A tryptophan on a short helix was the most distinctive residue of the site studied on this general stress protein from Burkholderiales. Methionine, alanine, phenylalanine and proline side chains surrounded it with a nonpolar surface, while another part of the site presented histidines and charged residues. The structures and outcomes described here all came from computation, and none was measured in the laboratory.

The target sequence, possibly one domain of the protein, was: MNKTVTDSTEARSTLWDLIKDIRFAMFTTRHDNGHLHSRPMTTQNSKLDEDQNLWFFMSRKGDPVADFEAEPNVNVSYADTGADSYVSVSGTAAVVDDLAKKQQLWSKMAEAWFPGGVTDPDLALVRVKITHANYWDVKESKVVQLFKMAKAAITGQPPTDLGEHGEIRMN

The starting design, an 81-residue minibinder, was: VSVDLSEEEILDYIEMIRLMVRFSGEMTERLFEHAKRLLRDLSEDPGISPSVRRKAAEALAYLIDNYPEARRRYKARRRAR

Predicted starting complex, target first:
């Protein structure tokens, strides 16, 4: 069961650590037929700071843009099954017209998708303003967690470090 | 097109091209023409391993074979909304 966690620097840092190495997120939008549509996207952030935004480059004329312009509530999901780590981000998406931000986020991979560069007419810079995030993280291996449980039983103290589950509200 | 991608980045690009065509067809005609040229250049680049060159060639063939129908379906869905 998730509990609400007041936003903090630690929670943002934890969230970023969980998603920074996950190559593809599933970006979910509500289509005008009422169905939820998802597709892989690459998060463009180099960090998650006080702005609490996720950044993406997309085709300006694509379905995701059309969907969230009609219904801005979106979900961005990350999974690392090898690390047993999962993140669900809820937020509102918008195309932002910010050349400086496009330049800041630009990469050789972005250029492979958008050969016209930061002024490519097909390019949309998309901001997801995070309003809510849930994460499930096992920071330690099963072996280490079992060792901590055994130590707690020997000392008579309950274990306090059996992984991490949190919810971030972005107000 | 002069893009200095690592072999891991090339494989990521190839994977995303295949997913984008398979699931959406929203790739613009400009991006399609660019992707074709880039994949062709990668498939012929002797500085890239034979395995990755082969994957680039396969992705190029896939893109050429599947993009027109995927694009047609995408445009039909947009009109039906």
């Amino acid at each position: 069961m998730n509990k609400t966690v007041t936003d903090s620097t630690e929670a943002r840092s934890t969230l970023w650590d969980l998603i920074k190495d996950i190559r593809f997120a599933m970006f979910t939008t509500r289509h005008d037929n009422g169905h939820l549509h998802s597709r892989p996207m690459t998060t463009q952030n180099s960090k998650l700071d006080e702005d609490q935004n996720l950044w993406f480059f997309m085709s300006r004329k694509g379905d995701p843009v059309a969907d969230f312009e009609a219904e801005p509530n979106v979900n961005v999901s990350y999974a690392d099954t090898g690390a047993d780590s999962y993140v669900s981000v809820s937020g509102t998406a918008a195309v932002v017209d910010d050349l400086a931000k496009k330049q800041q986020l630009w990469s050789k991979m972005a250029e492979a998708w958008f050969p016209g560069g930061v002024t490519d007419p097909d390019l949309a810079l998309v901001r997801v303003k995070i309003t809510h995030a849930n994460y499930w993280d096992v920071k330690e291996s099963k072996v280490v967690q079992l060792f901590k449980m055994a130590k707690a039983a020997i000392t008579g103290q309950p274990p306090t470090d059996l992984g991490e589950h949190g919810e971030i509200r972005m107000n | 097109v002069s893009v200095d991608l690592s072999e891991e980045e090339i494989l990521d690009y190839i994977e995303m091209i295949r997913l984008m065509v398979r699931f959406s067809g929203e790739m613009t005609e400009r991006l399609f023409e660019h992707a074709k040229r880039l994949l062709r250049d990668l498939s012929e680049d002797p500085g890239i391993s034979p395995s990755v060159r082969r994957k680039a060639a396969e992705a190029l063939a896939y893109l050429i074979d599947n993009y027109p129908e995927a694009r047609r379906r995408y445009k039909a869905r947009r009109r039906a909304r």

The binder's first helix laid Y13, M16, I17 and M20 against target W113, and its second helix added L31. The third helix and the C-terminus reached toward target H31 and D63. Each mutant was compared with its parent, the best design up to that point.

In terms of predicted binding, D12→H/E26→M was a step backward from the parent. Binder D12, in the first helix, had formed a salt bridge with target R23, and E26, in the following loop, had hydrogen-bonded to the backbone of target D63. Each change removed a negative charge, but the mutant could not be placed reliably on the target, and neither could be blamed alone.

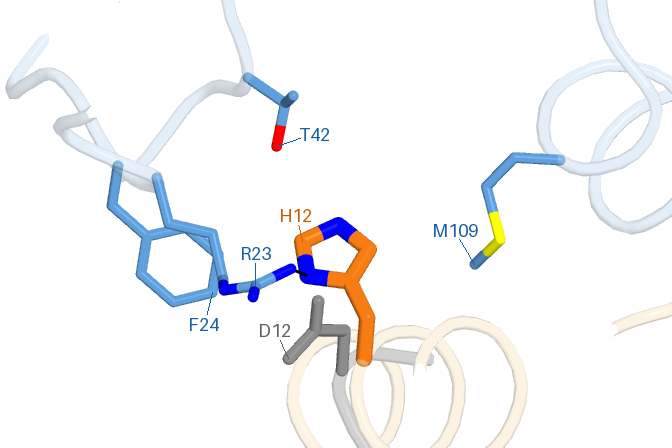
D12→H near target R23, F24, T42 and M109, with the old side chain in gray, the new one in orange and target residues in blue. Each close-up shows one of several predicted models, with close polar atoms joined by dashes; the text follows the consensus of the predictions, so the two can differ.

Binding was modelled for Y13→L/L19→F/H34→N, which hurt it severely. Binder Y13 had rested on target M109, A112 and W113, and L19 on P40. H34, in the second helix, had touched target P115 and hydrogen-bonded to the backbone of A112. No dependable complex emerged, perhaps because two rings were removed from the tryptophan patch while a bulkier side chain was introduced beside P40.

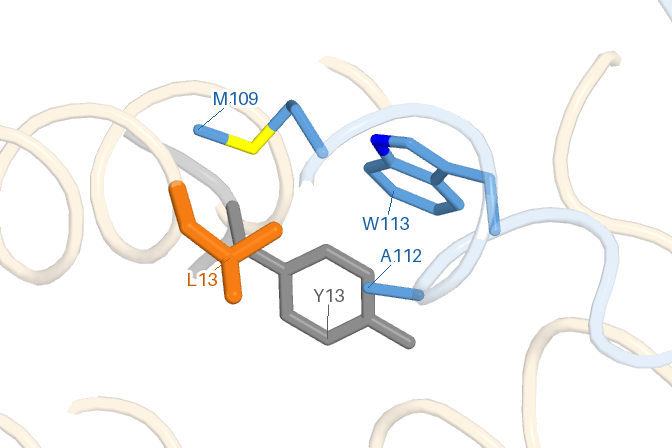
Y13→L with target M109, A112 and W113.

Predicted binding by the E9→P/E15→D/M20→F mutant trailed far behind that of the parent. These first-helix residues had contacted target M109, F24 and W113, respectively. Proline lacks the amide hydrogen used in helical hydrogen bonding, aspartate reaches less far than glutamate, and phenylalanine is more rigid than methionine. Any of these could have contributed, and the binding geometry was too uncertain to tell.

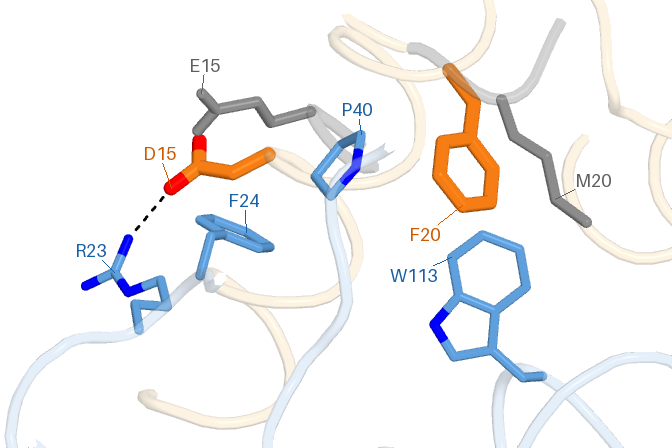
E15→D and M20→F with target R23, F24, P40 and W113.

R30→S/R37→L/R81→N was predicted to be neither a gain nor a loss. Binder R30, in the second helix, gave up salt bridges with target D120 and D122, and terminal R81 gave up those with D32, D63 and D67, along with a hydrogen bond to H31. Position 37 had no lasting contact in either form, while binder E26 gained a salt bridge with target R39. The lost ion pairs may have been worth little, as is common where water competes for charges, or their loss may have been offset. The parent was retained.

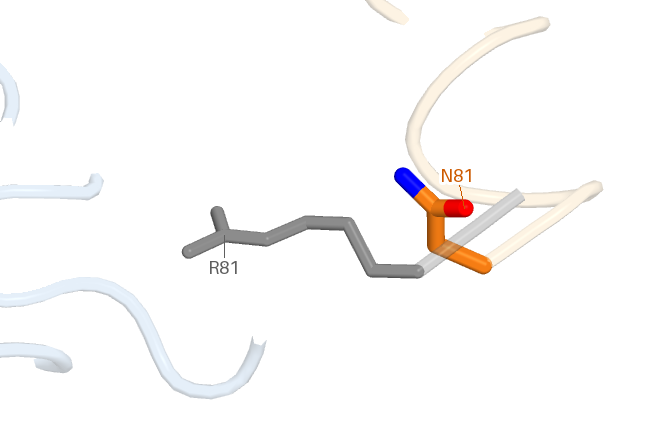
R81→N, with the old binder laid onto the new pose and no target residue near enough to draw.

Binding was computed for Y13→L alone, which weakened it. With the binder's ring gone from target M109, A112 and W113, the model no longer settled on a trustworthy arrangement. Leucine is hydrophobic too, so the position seemed to need the breadth of an aromatic side chain. The loss was smaller than in the earlier triple mutant, suggesting that L19→F, H34→N or both had added to it there.

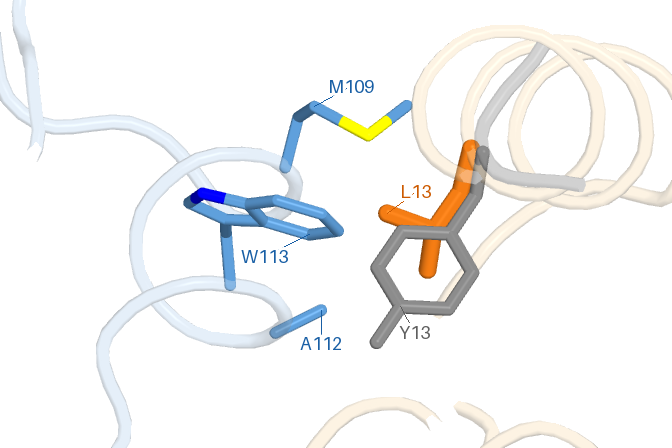
Y13→L, made singly, with target M109, A112 and W113.

Predicted binding by the R81→Y mutant surpassed that of the parent. The binder's terminal residue exchanged its contacts with target H31, D32, D63 and D67 for packing against N33 and H35. Binder R78 now hydrogen-bonded to H31, and E26 traded its bond to the D63 backbone for a salt bridge with R39, although L31 lost touch with W113. The gain could therefore have come from this wider rearrangement as much as from the ring. This mutant became the parent.

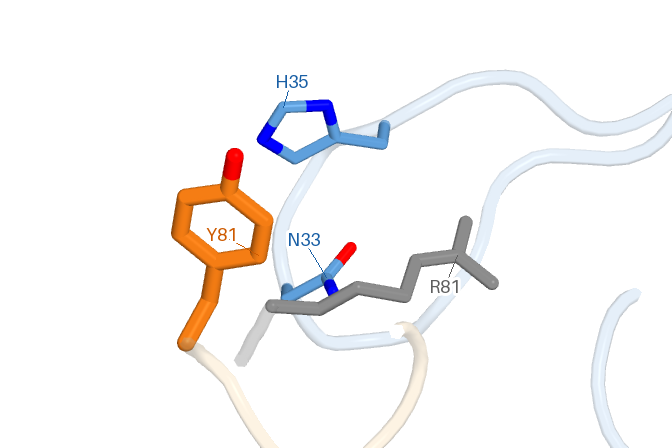
R81→Y with target N33 and H35, the old binder laid onto the new pose.

In terms of expected binding, E26→D/R77→W was an improvement over the parent. The shorter acid at binder position 26 kept the salt bridge with target R39, but left P64 and lay close to the like charge of D63. In the third helix, R77 had only grazed target N33, whereas W77 packed against H37, which binder R78 now also touched and hydrogen-bonded. A broad indole suits a histidine ring and offered a plausible explanation, though the changes were not separated. Both were carried forward.

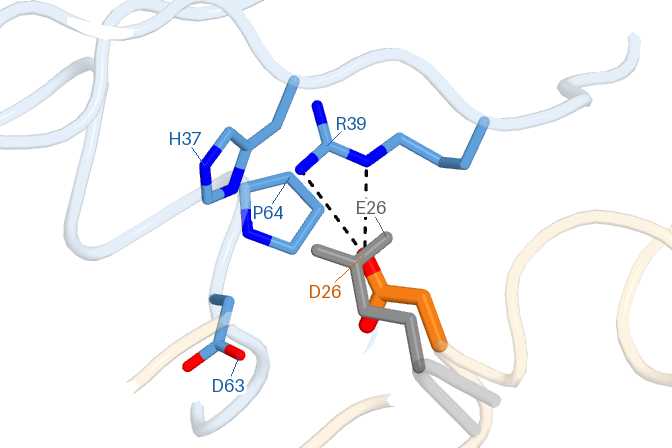
E26→D with target H37, R39, D63 and P64.

Binding was modelled for L19→M, which neither helped nor hurt. Methionine covered target F24 and P40 just as the binder's leucine had, and this nonpolar spot apparently accepted either shape. New contacts from binder M16 to target M109 and from M27 to W113 brought no evident benefit, so leucine stayed.

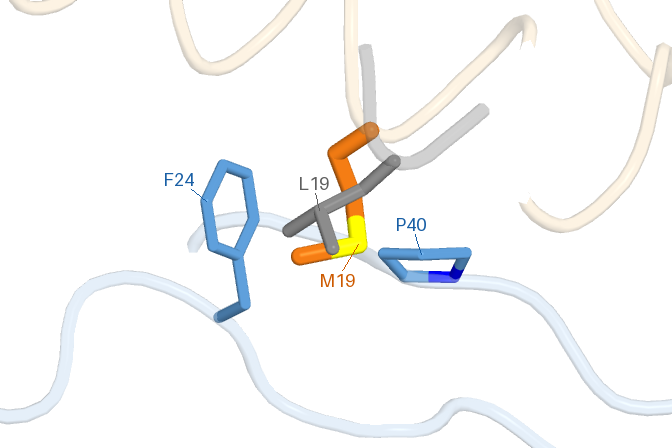
L19→M with target F24 and P40.

Predicted binding by the V21→I mutant resembled that of the parent. Neither side chain at this position in the binder's first helix made sustained contact with the target, so the extra carbon presumably had nothing there to act on. The change was not kept.

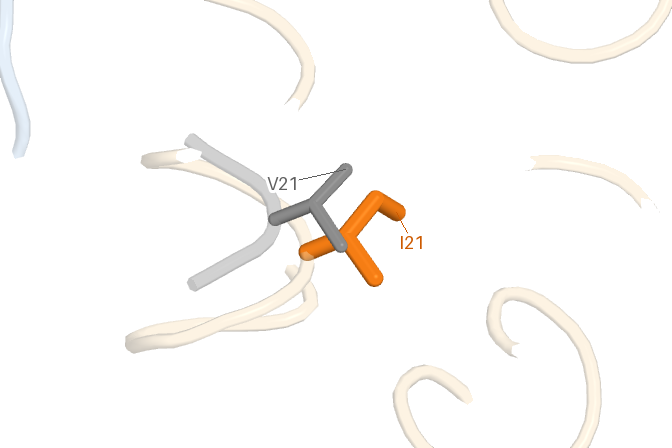
V21→I, with no target residue within drawing range.

For computed binding, Y81→S was neither an advance nor a setback. Binder Y81 had packed on target H35 and made backbone hydrogen bonds to H31 and N33, whereas serine scarcely brushed H35. Target H37 lost its contacts with binder R78 and gained others with D26 and Y74. The ring thus appeared dispensable in this parent, and the earlier gain may have owed more to removing arginine, although the mutant containing R81→N had shown no net benefit. Tyrosine was retained.

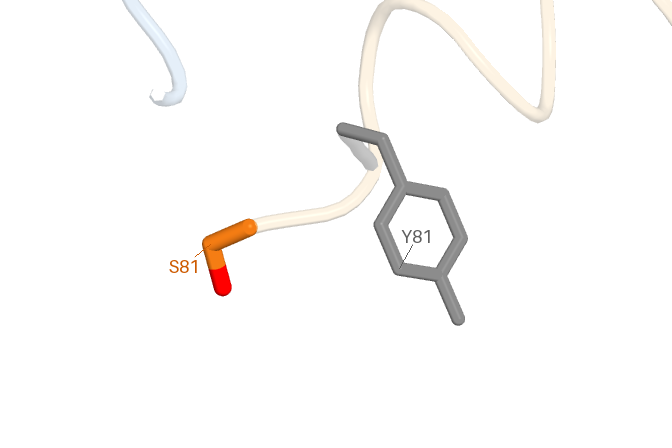
Y81→S, with the old binder laid onto the new pose and no target residue close enough to show.

Binding was modelled for R78→M, which damaged it greatly. From the binder's third helix, R78 had formed salt bridges with target D63 and D67 and hydrogen bonds with H31 and H37. Methionine still packed against H31, H37 and D63 but made none of these polar bonds. Filling the space was evidently insufficient, and the arginine's charged, hydrogen-bonding tip seemed to matter despite the nearby positive charge of target R39.

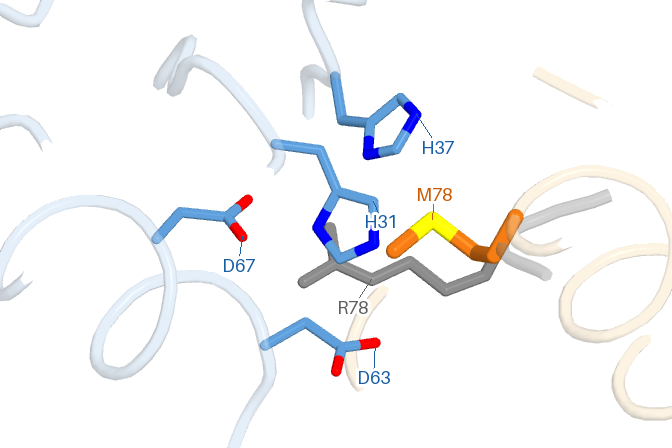
R78→M with target H31, H37, D63 and D67.

Predicted binding by the S2→D/Y13→F/H34→R mutant exceeded that of the parent. Near the binder's N-terminus, D2 only skimmed target E111 and P115, where serine had made no lasting contact. F13 kept the ring on target M109 and W113, though no longer on A112. R34 preserved the hydrogen bond to the A112 backbone and the contact with P115, and also lay against W113. Binder L31 and A35 now met W113 as M20 drew away, and L31 reached F114 too. Closer seating of the second helix may have explained the gain, but no single change could be credited. All three entered the new parent.

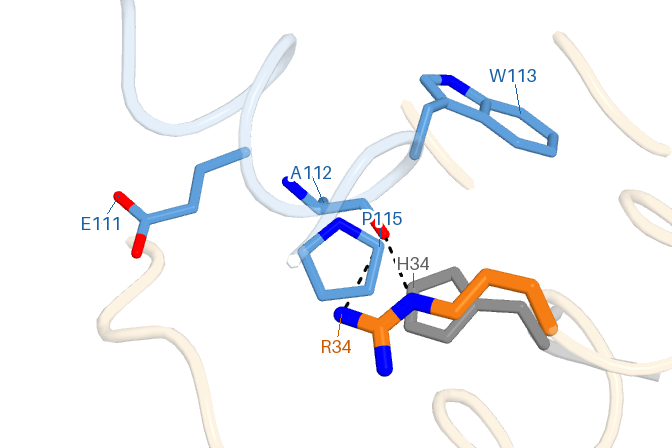
H34→R with target E111, A112, W113 and P115.

In terms of predicted binding, L19→M/L31→E/P46→R was a long step backward. Binder M19 touched target P40 but no longer F24, and loop position 46 remained clear of the target. E31 lay against target S59 and W113, losing leucine's contact with F114, and the salt bridge from binder D4 to target K108 also disappeared. Because L19→M had been tolerated in an earlier parent, suspicion fell mainly on the charge placed beside the aromatic patch.

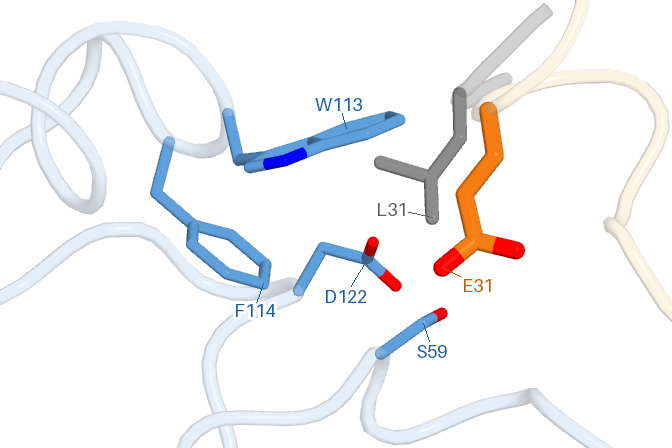
L31→E with target S59, W113, F114 and D122.

Binding was computed for E9→V/M20→E/R34→E, which impaired it heavily. Binder E9 had rested on target M109, M20 had been at the fringe of W113, and R34 had engaged A112, W113 and P115. No credible bound arrangement was found. Glutamate cannot donate arginine's hydrogen bond to a backbone carbonyl, and two new acids near the tryptophan were probably unfavorable, but the individual effects remained unknown.

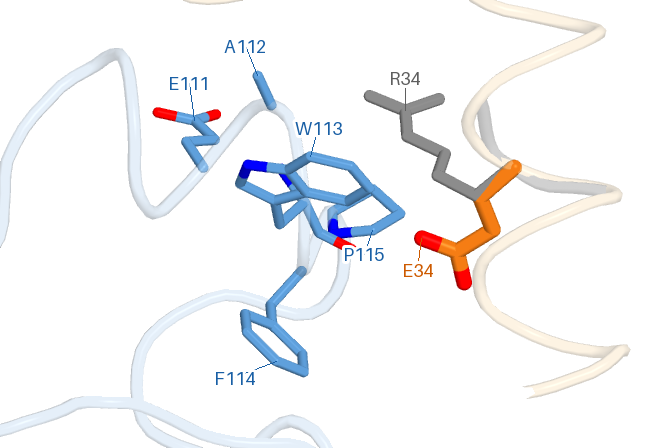
R34→E with target E111, A112, W113, F114 and P115, the mutant laid onto the earlier design's pose.

Predicted binding by the E15→W/D26→Q/R34→M mutant fell well short of the parent's. Binder E15 had paired with target R23 while touching F24, D26 had paired with R39, and R34 had bonded to the A112 backbone. The replacements could form neither those salt bridges nor that hydrogen bond. Their combined loss was a reasonable explanation, although this mutant also gave no reliable structure of the complex.

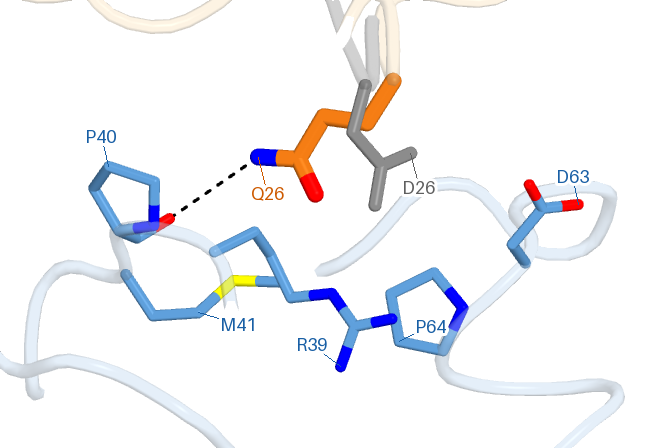
D26→Q with target R39, P40, M41, D63 and P64.

In terms of expected binding, L31→D was a major retreat from the parent. The binder's aspartate hydrogen-bonded to target S59 and still touched W113, but it lost F114 and sat near the like charge of D122. Binder R34 also lost its hydrogen bond to the A112 backbone. New contacts, including one from binder S24 to target H37, did not compensate. This single change supported the inference from L31→E that an acid was poorly suited to a position between aromatic rings and a target carboxylate.

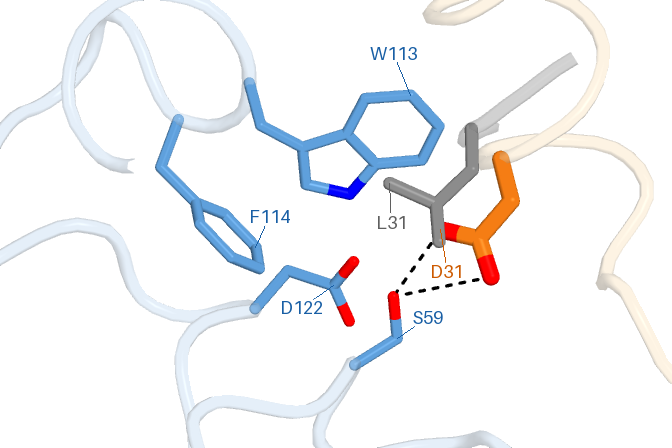
L31→D with target S59, W113, F114 and D122.

The best design overall carried S2→D/Y13→F/E26→D/H34→R/R77→W/R81→Y. It was predicted to bind far better than the starting design, and its interface was modelled with confidence.

Its sequence was: VDVDLSEEEILDFIEMIRLMVRFSGDMTERLFERAKRLLRDLSEDPGISPSVRRKAAEALAYLIDNYPEARRRYKAWRRAY

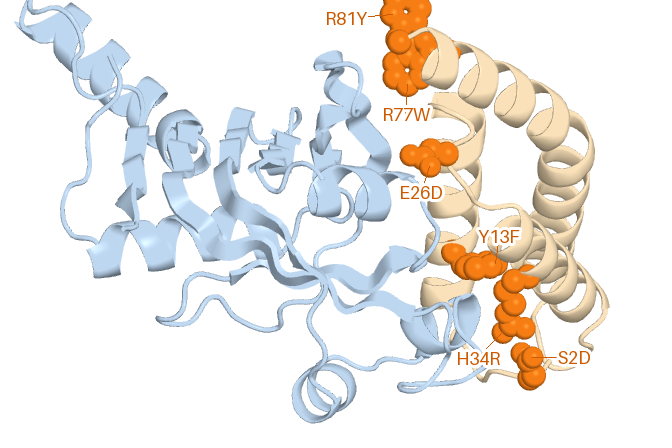
The whole final complex, with the target in pale blue, the binder in pale orange and side chains that differ from the start as orange spheres.

Taken together, the predictions favored a binder that enclosed target W113, with an aromatic ring at position 13 and nonpolar side chains at 17 and 31. At the polar part of the site, they favored arginine at 78, bridging target D63 and D67 and hydrogen-bonding to H31. Support was less direct, coming from combined changes, for a hydrogen-bond donor at 34 that also covered P115, tryptophan at 77 against H37, and acids at 12, 15 and 26 facing R23 and R39. Position 19 accepted leucine or methionine over F24 and P40, and the changes V21→I and Y81→S made little difference. The clearest things to avoid, according to the models, were replacing the ring at 13 with leucine, putting an acid at 31, and exchanging the arginine at 78 for a nonpolar side chain.